Student: The target is a GntR family transcriptional regulator from Eubacteriales: MIQINYRDSRPIYEQIKDGIRKLIVQGIMESNEKLPSVRELATSLTINPNTIQRAYRELEAEGYVYTVKGKGCFVAGIPEENSARKSELLKQVADISEELKFMGTKKEDIFAVIDKVWNSK

The starting antibody Fv is: VH: EVKLVESGGDLVKPGGSLKLSCAASGFTFSDYRMSWVRQTPDKRLEWVATINSDGGQTYYPDSVKGRFTISRDNAKNTLYLQMSSLKSEDTAMYYCAREQYGILDVDIYWGQGTTVTVSS VL: DIELTQSPSSLTVTAGEKVTMSCKSSQSLDIGGLGLSAFTWYQQKPGQPPKLLIYWATKRASGVPDRFTGSGSGRDFTLTISSVQAEDLAVYYCQNFLGFVWTFGAGTKLELK

Predicted structure:
């Protein structure tokens, strides 16, 4: 049921990171919730535990999770004021907006899309 | 084993107040996000409130925001719903629900419910 | 707000028949990565609370018979009962849990002739 998408060109550890980040951002996993152990998730996905370990290490470096020695890995929440990740995301918004502007999209149309995001719960 | 027992449902007049309780047992209550969901007489299900495991964050739909307050006492393993300014459309069976924990073995459990009737 | 539209509103069938019911979301429920959809099916028998039937759109909850199959992704989800039994008389609700908000479909009532 939880599965790797082998049609996706991204490395498996990136797919795992993306999935877990989205579970956290979408509120499905809350702060301080325990993630599956490396062994549990590797068994569930039928993949090498080292791939899970890498994904967890990188998520921790990004500020999405934290490790408690002897207890496991836990949700840290959405990184607030994480300048590196936030700056990357803002650059992507700028790039997307520039392409839309080139295509003749009105600024008001872009604002309407953003307003929907800010007004959703 | 997992047990959620709602209480406090009653007949009240519009504008009145009522406090519901949900006694939890058979699991580590403080690990779980908890919700109230109601079922109106036409059998529609409507989410009413959610509270994070430590009680630090609460969430409500617009239909009850400002009138209902979800809270919890982790020392007593009890979830609460304080309802005020009750309206006839608040008439429903109110369920206490334990939300999922983790992503691999999802288990969502609902209590038996308690009936709130708002009628003049 | 994410709206869930269930169809049909009711079904009347004979025991042993195959039944299919639909739930459509106004927005994609894909979480991305790991192939997950923020989507659940519940079964509610008369006089009982809703009971978890299918989670992540496709995974049967513990104790749910193999005749129940959840499928779909994105915005379109289907519950199939391969051979309906008398005990399957219930209302079936779909649920979205994307974000911090739960929304439910209006239900599909299953009745036997």
């Amino acid at each position: 049921m939880i599965q790797i998408n082998y049609r996706d060109s991204r490395p498996i550890y990136e797919q795992i990171k993306d999935g877990i980040r989205k579970l956290i951002v979408q509120g499905i996993m809350e702060s301080n919730e325990k993630l599956p152990s490396v062994r549990e998730l590797a068994t569930s996905l039928t993949i090498n535990p080292n791939t899970i370990q890498r994904a967890y290490r990188e998520l921790e470096a990004e500020g999405y999770v934290y490790t408690v020695k002897g207890k496991g890995c836990f949700v840290a929440g959405i990184p607030e004021e994480n300048s590196a990740r936030k700056s990357e995301l803002l650059k992507q918004v700028a790039d997307i907006s520039e392409e839309l502007k080139f295509m003749g999209t009105k600024k008001e149309d872009i604002f309407a899309v953003i307003d929907k995001v800010w007004n959703s719960k | 084993e997992v047990k959620l027992v709602e209480s406090g449902g009653d007949l009240v007049k519009p504008g009145g107040s009522l406090k519901l309780s949900c006694a939890a047992s058979g699991f580590t209550f403080s690990d779980y996000r908890m919700s109230w969901v109601r079922q109106t007489p036409d059998k529609r299900l409507e989410w009413v409130a959610t509270i994070n495991s430590d009680g630090g964050q609460t969430y409500y739909p617009d239909s009850v925001k400002g009138r209902f307050t979800i809270s919890r006492d982790n020392a007593k393993n009890t979830l609460y719903l304080q309802m005020s300014s009750l309206k006839s459309e608040d008439t429903a069976m109110y369920y206490c629900a334990r939300e999922q924990y983790g992503i691999l073995d999802v288990d969502i459990y609902w209590g038996q419910g308690t009936t709130v009737t708002v009628s003049s | 707000d994410i709206e869930l539209t269930q169809s049909p509103s009711s079904l009347t069938v004979t025991a042993g028949e195959k039944v299919t019911m639909s739930c459509k979301s106004s927005q994609s429920l894909d979480i991305g990565g790991l192939g997950l959809s923020a989507f659940t099916w519940y079964q509610q028998k008369p006089g009982q609370p809703p009971k978890l039937l299918i989670y992540w759109a496709t995974k049967r909850a513990s104790g749910v018979p193999d005749r129940f199959t959840g499928s779909g992704s994105g915005r379109d989800f289907t519950l199939t009962i391969s051979s309906v039994q008398a005990e399957d008389l219930a209302v079936y609700y779909c649920q979205n849990f994307l974000g911090f908000v739960w929304t439910f479909g209006a239900g599909t009532k299953l009745e036997l002739k």

Where do they meet?

Tutor: On a hydrophobic patch including target I2, L23, I28, M29 and P36, bordered by charged K22, E30, E33 and E40. Numbering is sequential along each chain; binder residues carry VH or VL, and the rest are the target's. All structures and binding effects here are computed, so experiments might disagree.

Student: VH Y101 lies against E33 and K34, VH G102 hydrogen-bonds to E33, and VL F97 contacts I28. I claim VH Y101K, VH G102H and VL F97I improve binding. Agree?

Tutor: Disagree; predicted binding is worse. All three replacements only graze the target, and the hydrogen bonds to E33 and K34 disappear. Losing aromatic surface and glycine's flexibility may both matter.

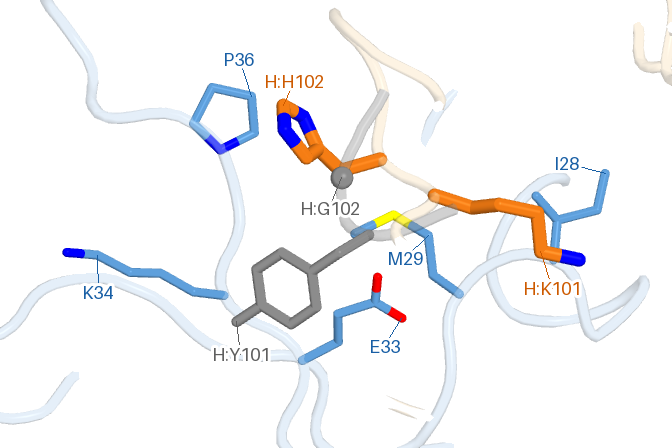
VH Y101K and G102H near E33, K34 and P36, with old side chains gray, new ones orange and target residues blue. In every panel, a dashed line is a polar contact in that particular model; the discussion ignores those that don't recur across predictions.

Student: VH R33 forms a salt bridge with E30 and hydrogen-bonds to the G27 and I28 backbone; VL L36 contacts I2 and L23. Do VH R33W, VH Y101D and VL L36V retain, exceed or fall short of the starting binding?

Tutor: They are predicted to fall far short, with no reliable placement. Plausibly, removing arginine's charge and adding aspartate suits this acidic edge badly.

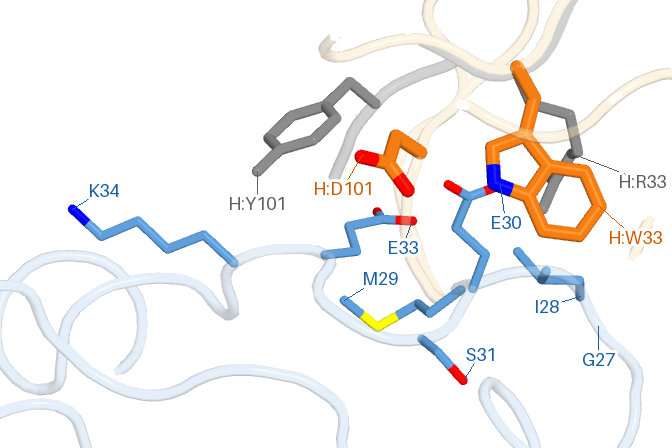
VH R33W and Y101D near E30 and E33, laid onto the earlier pose.

Student: Evaluate VL L36Q, Y55L and L98G. Besides VL L36's packing, VL L98 brushes Q26, while framework VL Y55 has no steady contact.

Tutor: Predicted affinity decreases, and the pose is uncertain. Polar glutamine may suit I2 and L23 poorly, though the other mutations could disturb loop support.

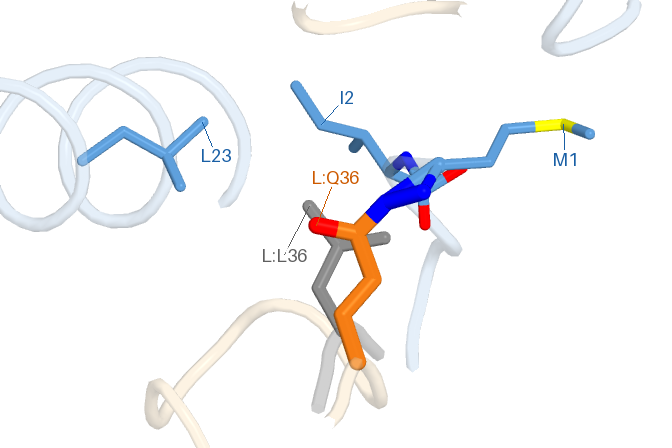
VL L36Q beside M1, I2 and L23.

Student: VH N52 grazes E30, and VL G99 makes a backbone hydrogen bond with Q26. If I introduce VH N52Y and VL G99H, does binding go down?

Tutor: No, it goes up in the model, and this becomes the working design. VH Y52 rests on E30 and hydrogen-bonds to the G27 backbone, while VL H99 trades the backbone bond for packing on Q26. Larger side chains probably cover more target surface.

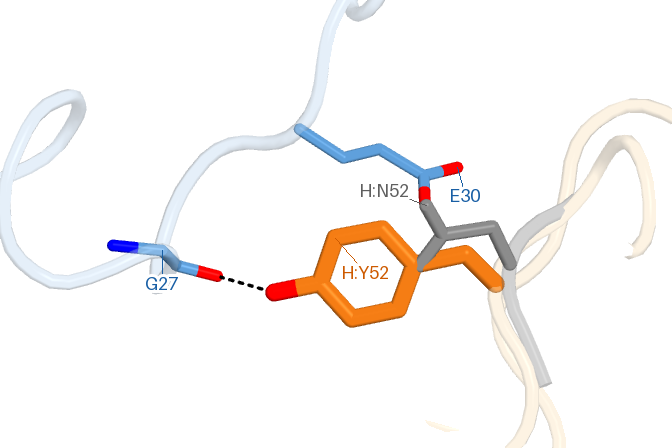
VH N52Y beside G27 and E30.

Student: VH I103 contacts L23, M29 and P36; VH L104 contacts I2, P36, E40, L41 and S44; VL L36 still meets I2 and L23. My claim is that VH I103V, VH L104I and VL L36W beat the working design.

Tutor: I disagree; the mutant is predicted to bind worse. VH V103 loses L23, and VH I104 loses I2 and E40, although VL W36 adds G19. Hydrogen bonds to E33 and K34 also go. Shape seems to matter beyond hydrophobicity.

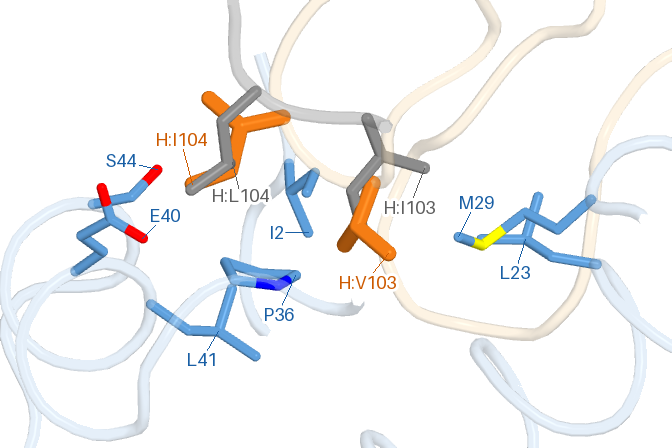
VH L104I and I103V among I2, L23, P36 and E40.

Student: VH S53 hydrogen-bonds to E30 through side chain and backbone, VH Q100 has no steady partner, and VL F100 lies on Q26 and G27. Do VH S53A, VH Q100K and VL F100K retain binding?

Tutor: They exceed the working design's predicted binding, so all are kept. VH A53 preserves the backbone bond, VL K100 keeps the packing, and VH K100 brushes E33. VH Y101 shifts onto I28, and the bonds to E33 and K34 are lost. Added positive charge near glutamates may compensate.

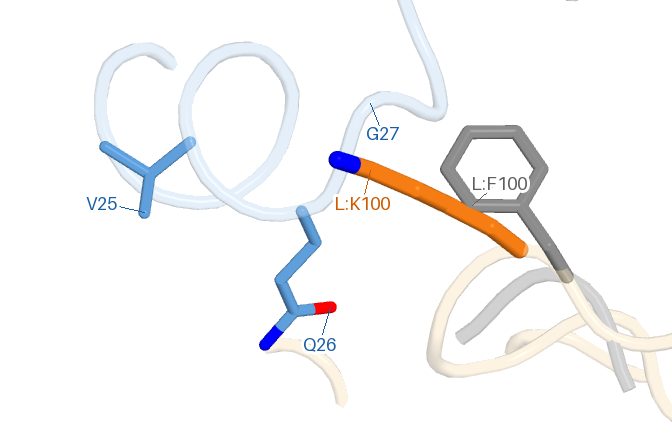
VL F100K beside V25, Q26 and G27.

Student: Now VH Y101 contacts I28, VH L104 contacts I2, P36 and E40, and VL L36 contacts I2 and L23. How do VH Y101W, VH L104I and VL L36F affect affinity?

Tutor: Computed affinity decreases. The new aromatics keep the same partners, while VH I104 exchanges I2 for L41 and S44. VL L34 also loses L45, so subtle crowding is possible.

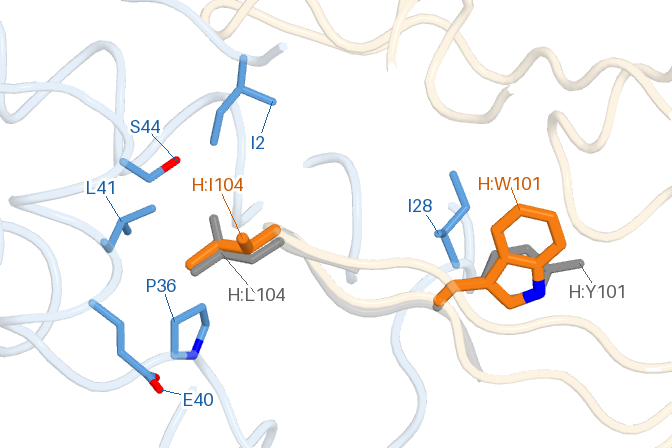
VH L104I and Y101W near I2, I28 and P36.

Student: VL D30 has no steady contact, and VL H99 now only skims Q26 and K121. Does binding drop with VL D30S and H99T?

Tutor: No, it is predicted to hold steady, and the working design stays. Neither replacement engages the target steadily, though VL G35 gains a backbone bond with Q3. The old side chains apparently contribute little.

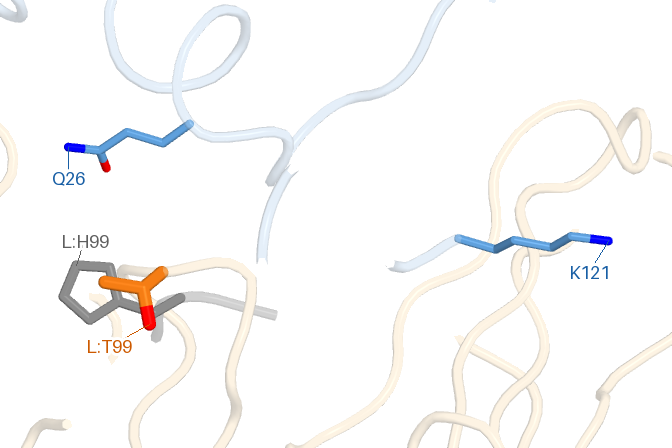
VL H99T near Q26 and K121.

Student: VH I103 reaches I20, L23, M29 and P36, while VL G32 brushes D18 and G19. Suppose I claim VH I103V with VL G32A binds better?

Tutor: The predictions disagree; it binds worse. VL A32 gains a backbone bond with G19, but VH V103 keeps only P36, and VL L36 loses L23. Valine may be too short for this hollow.

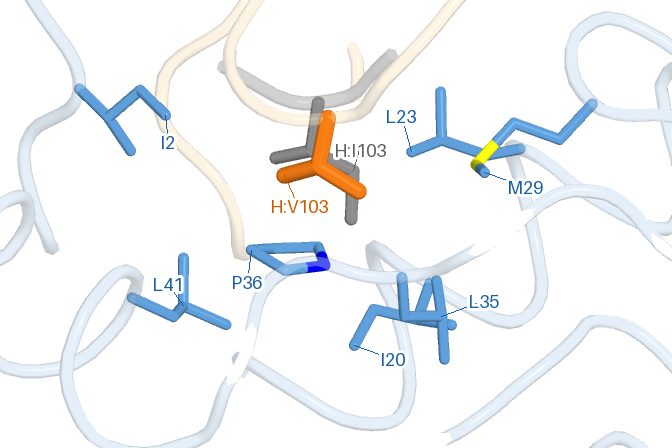
VH I103V among I20, L23, M29 and P36.

Student: VH Y52 engages G27 and E30, VH Y101 covers I28, and VH L104 meets I2, P36 and E40. Where do VH Y52L, Y101A and L104M stand against the working design?

Tutor: Far short in predicted binding. VH L52 keeps E30 but loses the G27 bond, VH A101 scarcely reaches I28, and VH M104 swaps I2 for L41 and S44. Removing both rings probably costs substantial packing.

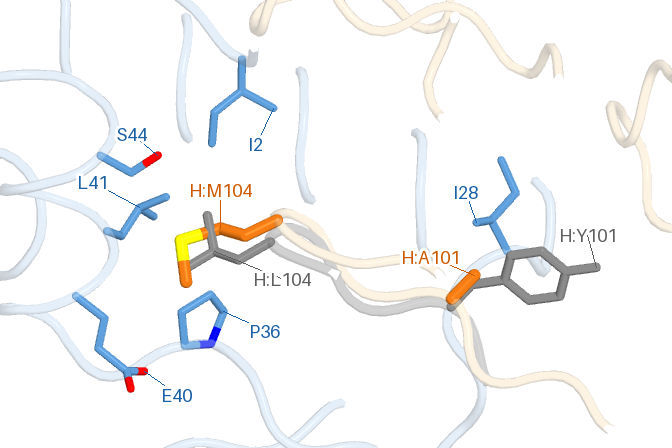
VH L104M and Y101A near I2, I28 and P36.

Student: Evaluate VH Y52F, at that same G27 and E30 contact, with VH D105K, where the aspartate has no steady partner.

Tutor: Predicted affinity increases, and both carry forward. VH F52 stays on E30 without the hydrogen bond, and VH K105 makes no steady contact. Contacts don't explain the gain; longer-range attraction to target glutamates might.

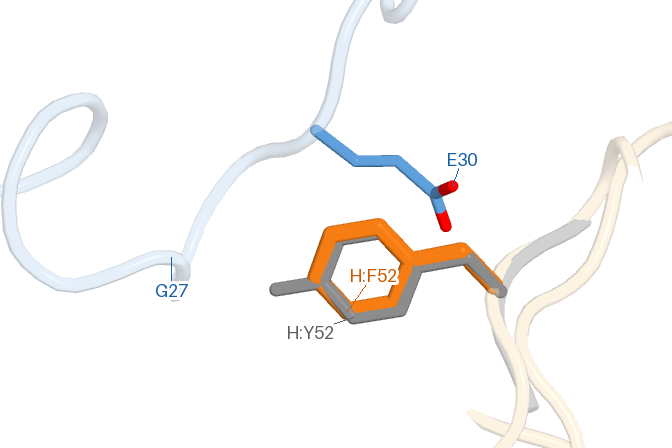
VH Y52F beside G27 and E30.

Student: VH D31 has no steady contact, and VH F52 lies on E30. If I introduce VH D31S and F52Y, does binding go down?

Tutor: No, modelled binding is about level, so neither is adopted. VH S31 stays unengaged and the G27 bond returns, suggesting that the ring matters more than its hydroxyl.

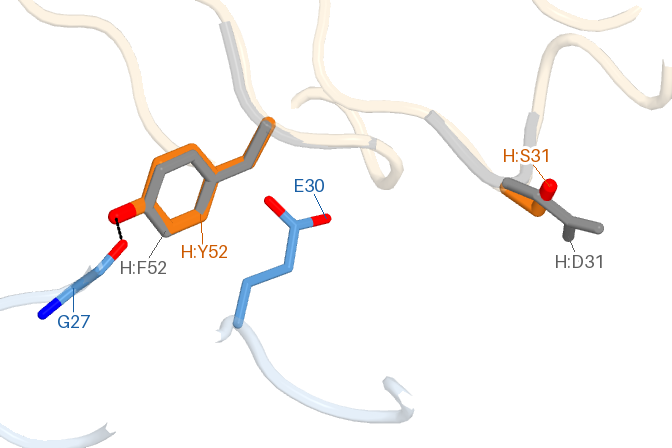
VH F52Y and D31S, with G27 and E30.

Student: VL G32 grazes D18 and G19, and VL H99 grazes Q26 and K121. I claim VL G32E with H99T binds better. Agree?

Tutor: Agree, as predicted, and this is the new working design. VL E32 lightly touches Q15, G19 and K22; VL T99 skims Q26. The VL D30 backbone bonds to K22, and VL L34 gains I20 but loses its Q3 bond. Since VL H99T appeared in a neutral mutant, glutamate near K22 is the likelier, though unisolated, cause.

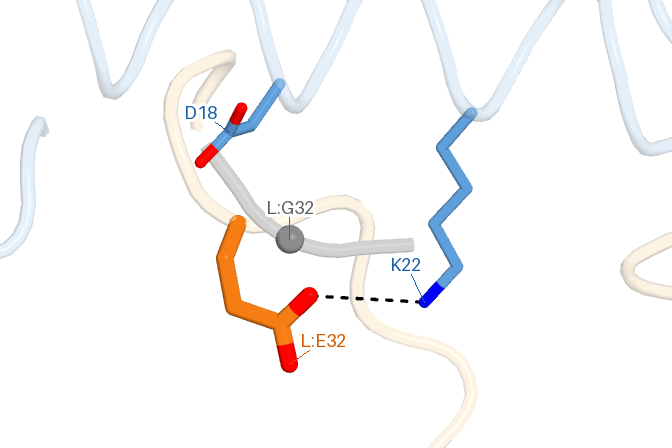
VL G32E near D18 and K22.

Student: VH I103 contacts L23, M29 and P36, and VL G33 lies lightly against I4, Q15, I16 and L45. Do VH I103V and VL G33D retain binding?

Tutor: They fall far short in the prediction. VH V103 gains I2 but again loses L23. VL D33 forms a salt bridge with R10, yet sits close to D8 and D18, where repulsion may outweigh it.

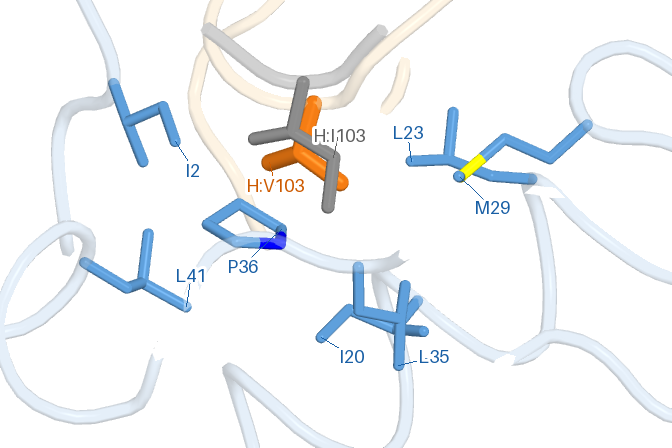
VH I103V among I2, L23, M29 and P36.

Student: VH R33 still holds G27, I28 and E30, while VL L98 brushes K22, Q26 and I28. What do VH R33L and VL L98M do to affinity?

Tutor: Predicted affinity decreases sharply, and no dependable pose emerges. Leucine cannot supply arginine's salt bridge or side-chain hydrogen bonds. Both mutants replacing VH R33 fare very badly, implicating it, although each carries other mutations.

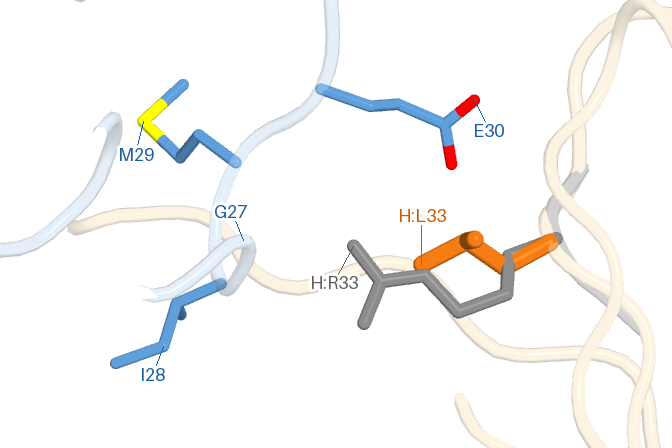
VH R33L near G27, I28 and E30, laid onto the earlier pose.

Student: Which design is best overall?

Tutor: The one carrying VH N52F, S53A, Q100K and D105K with VL G32E, G99T and F100K. It has a confident modelled interface and is predicted to bind far better than the start: VH: EVKLVESGGDLVKPGGSLKLSCAASGFTFSDYRMSWVRQTPDKRLEWVATIFADGGQTYYPDSVKGRFTISRDNAKNTLYLQMSSLKSEDTAMYYCAREKYGILKVDIYWGQGTTVTVSS VL: DIELTQSPSSLTVTAGEKVTMSCKSSQSLDIEGLGLSAFTWYQQKPGQPPKLLIYWATKRASGVPDRFTGSGSGRDFTLTISSVQAEDLAVYYCQNFLTKVWTFGAGTKLELK

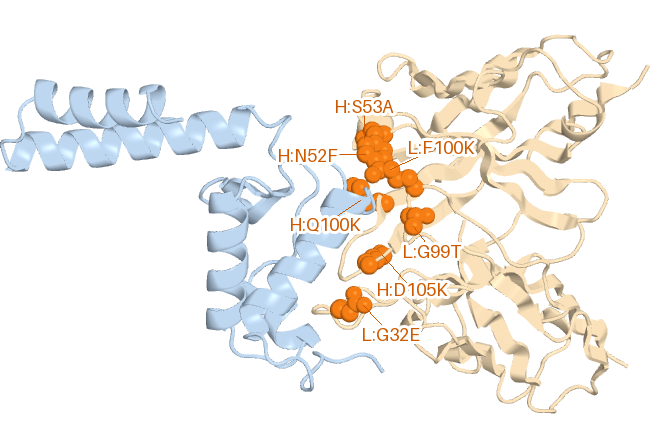
The final complex, target pale blue and binder pale orange, with side chains that differ from the start as orange spheres.

Student: What does this target want from a binder?

Tutor: The predictions favor VH R33 pairing with E30 and the nearby backbone, an aromatic at VH 52, and VH Y101 over I28. They favor aliphatic packing from VH I103 and L104 around P36, and from VL I31 and L34 around G19 and L23. Lysines at VH 100, VH 105 and VL 100 and glutamate at VL 32 accompany gains. Since mutations come in groups, individual credit is tentative, but the predictions argue against replacing VH R33, shortening VH I103, swapping VH L104 or VL L36, removing the rings, or placing aspartate at VL 33 near the target's own aspartates.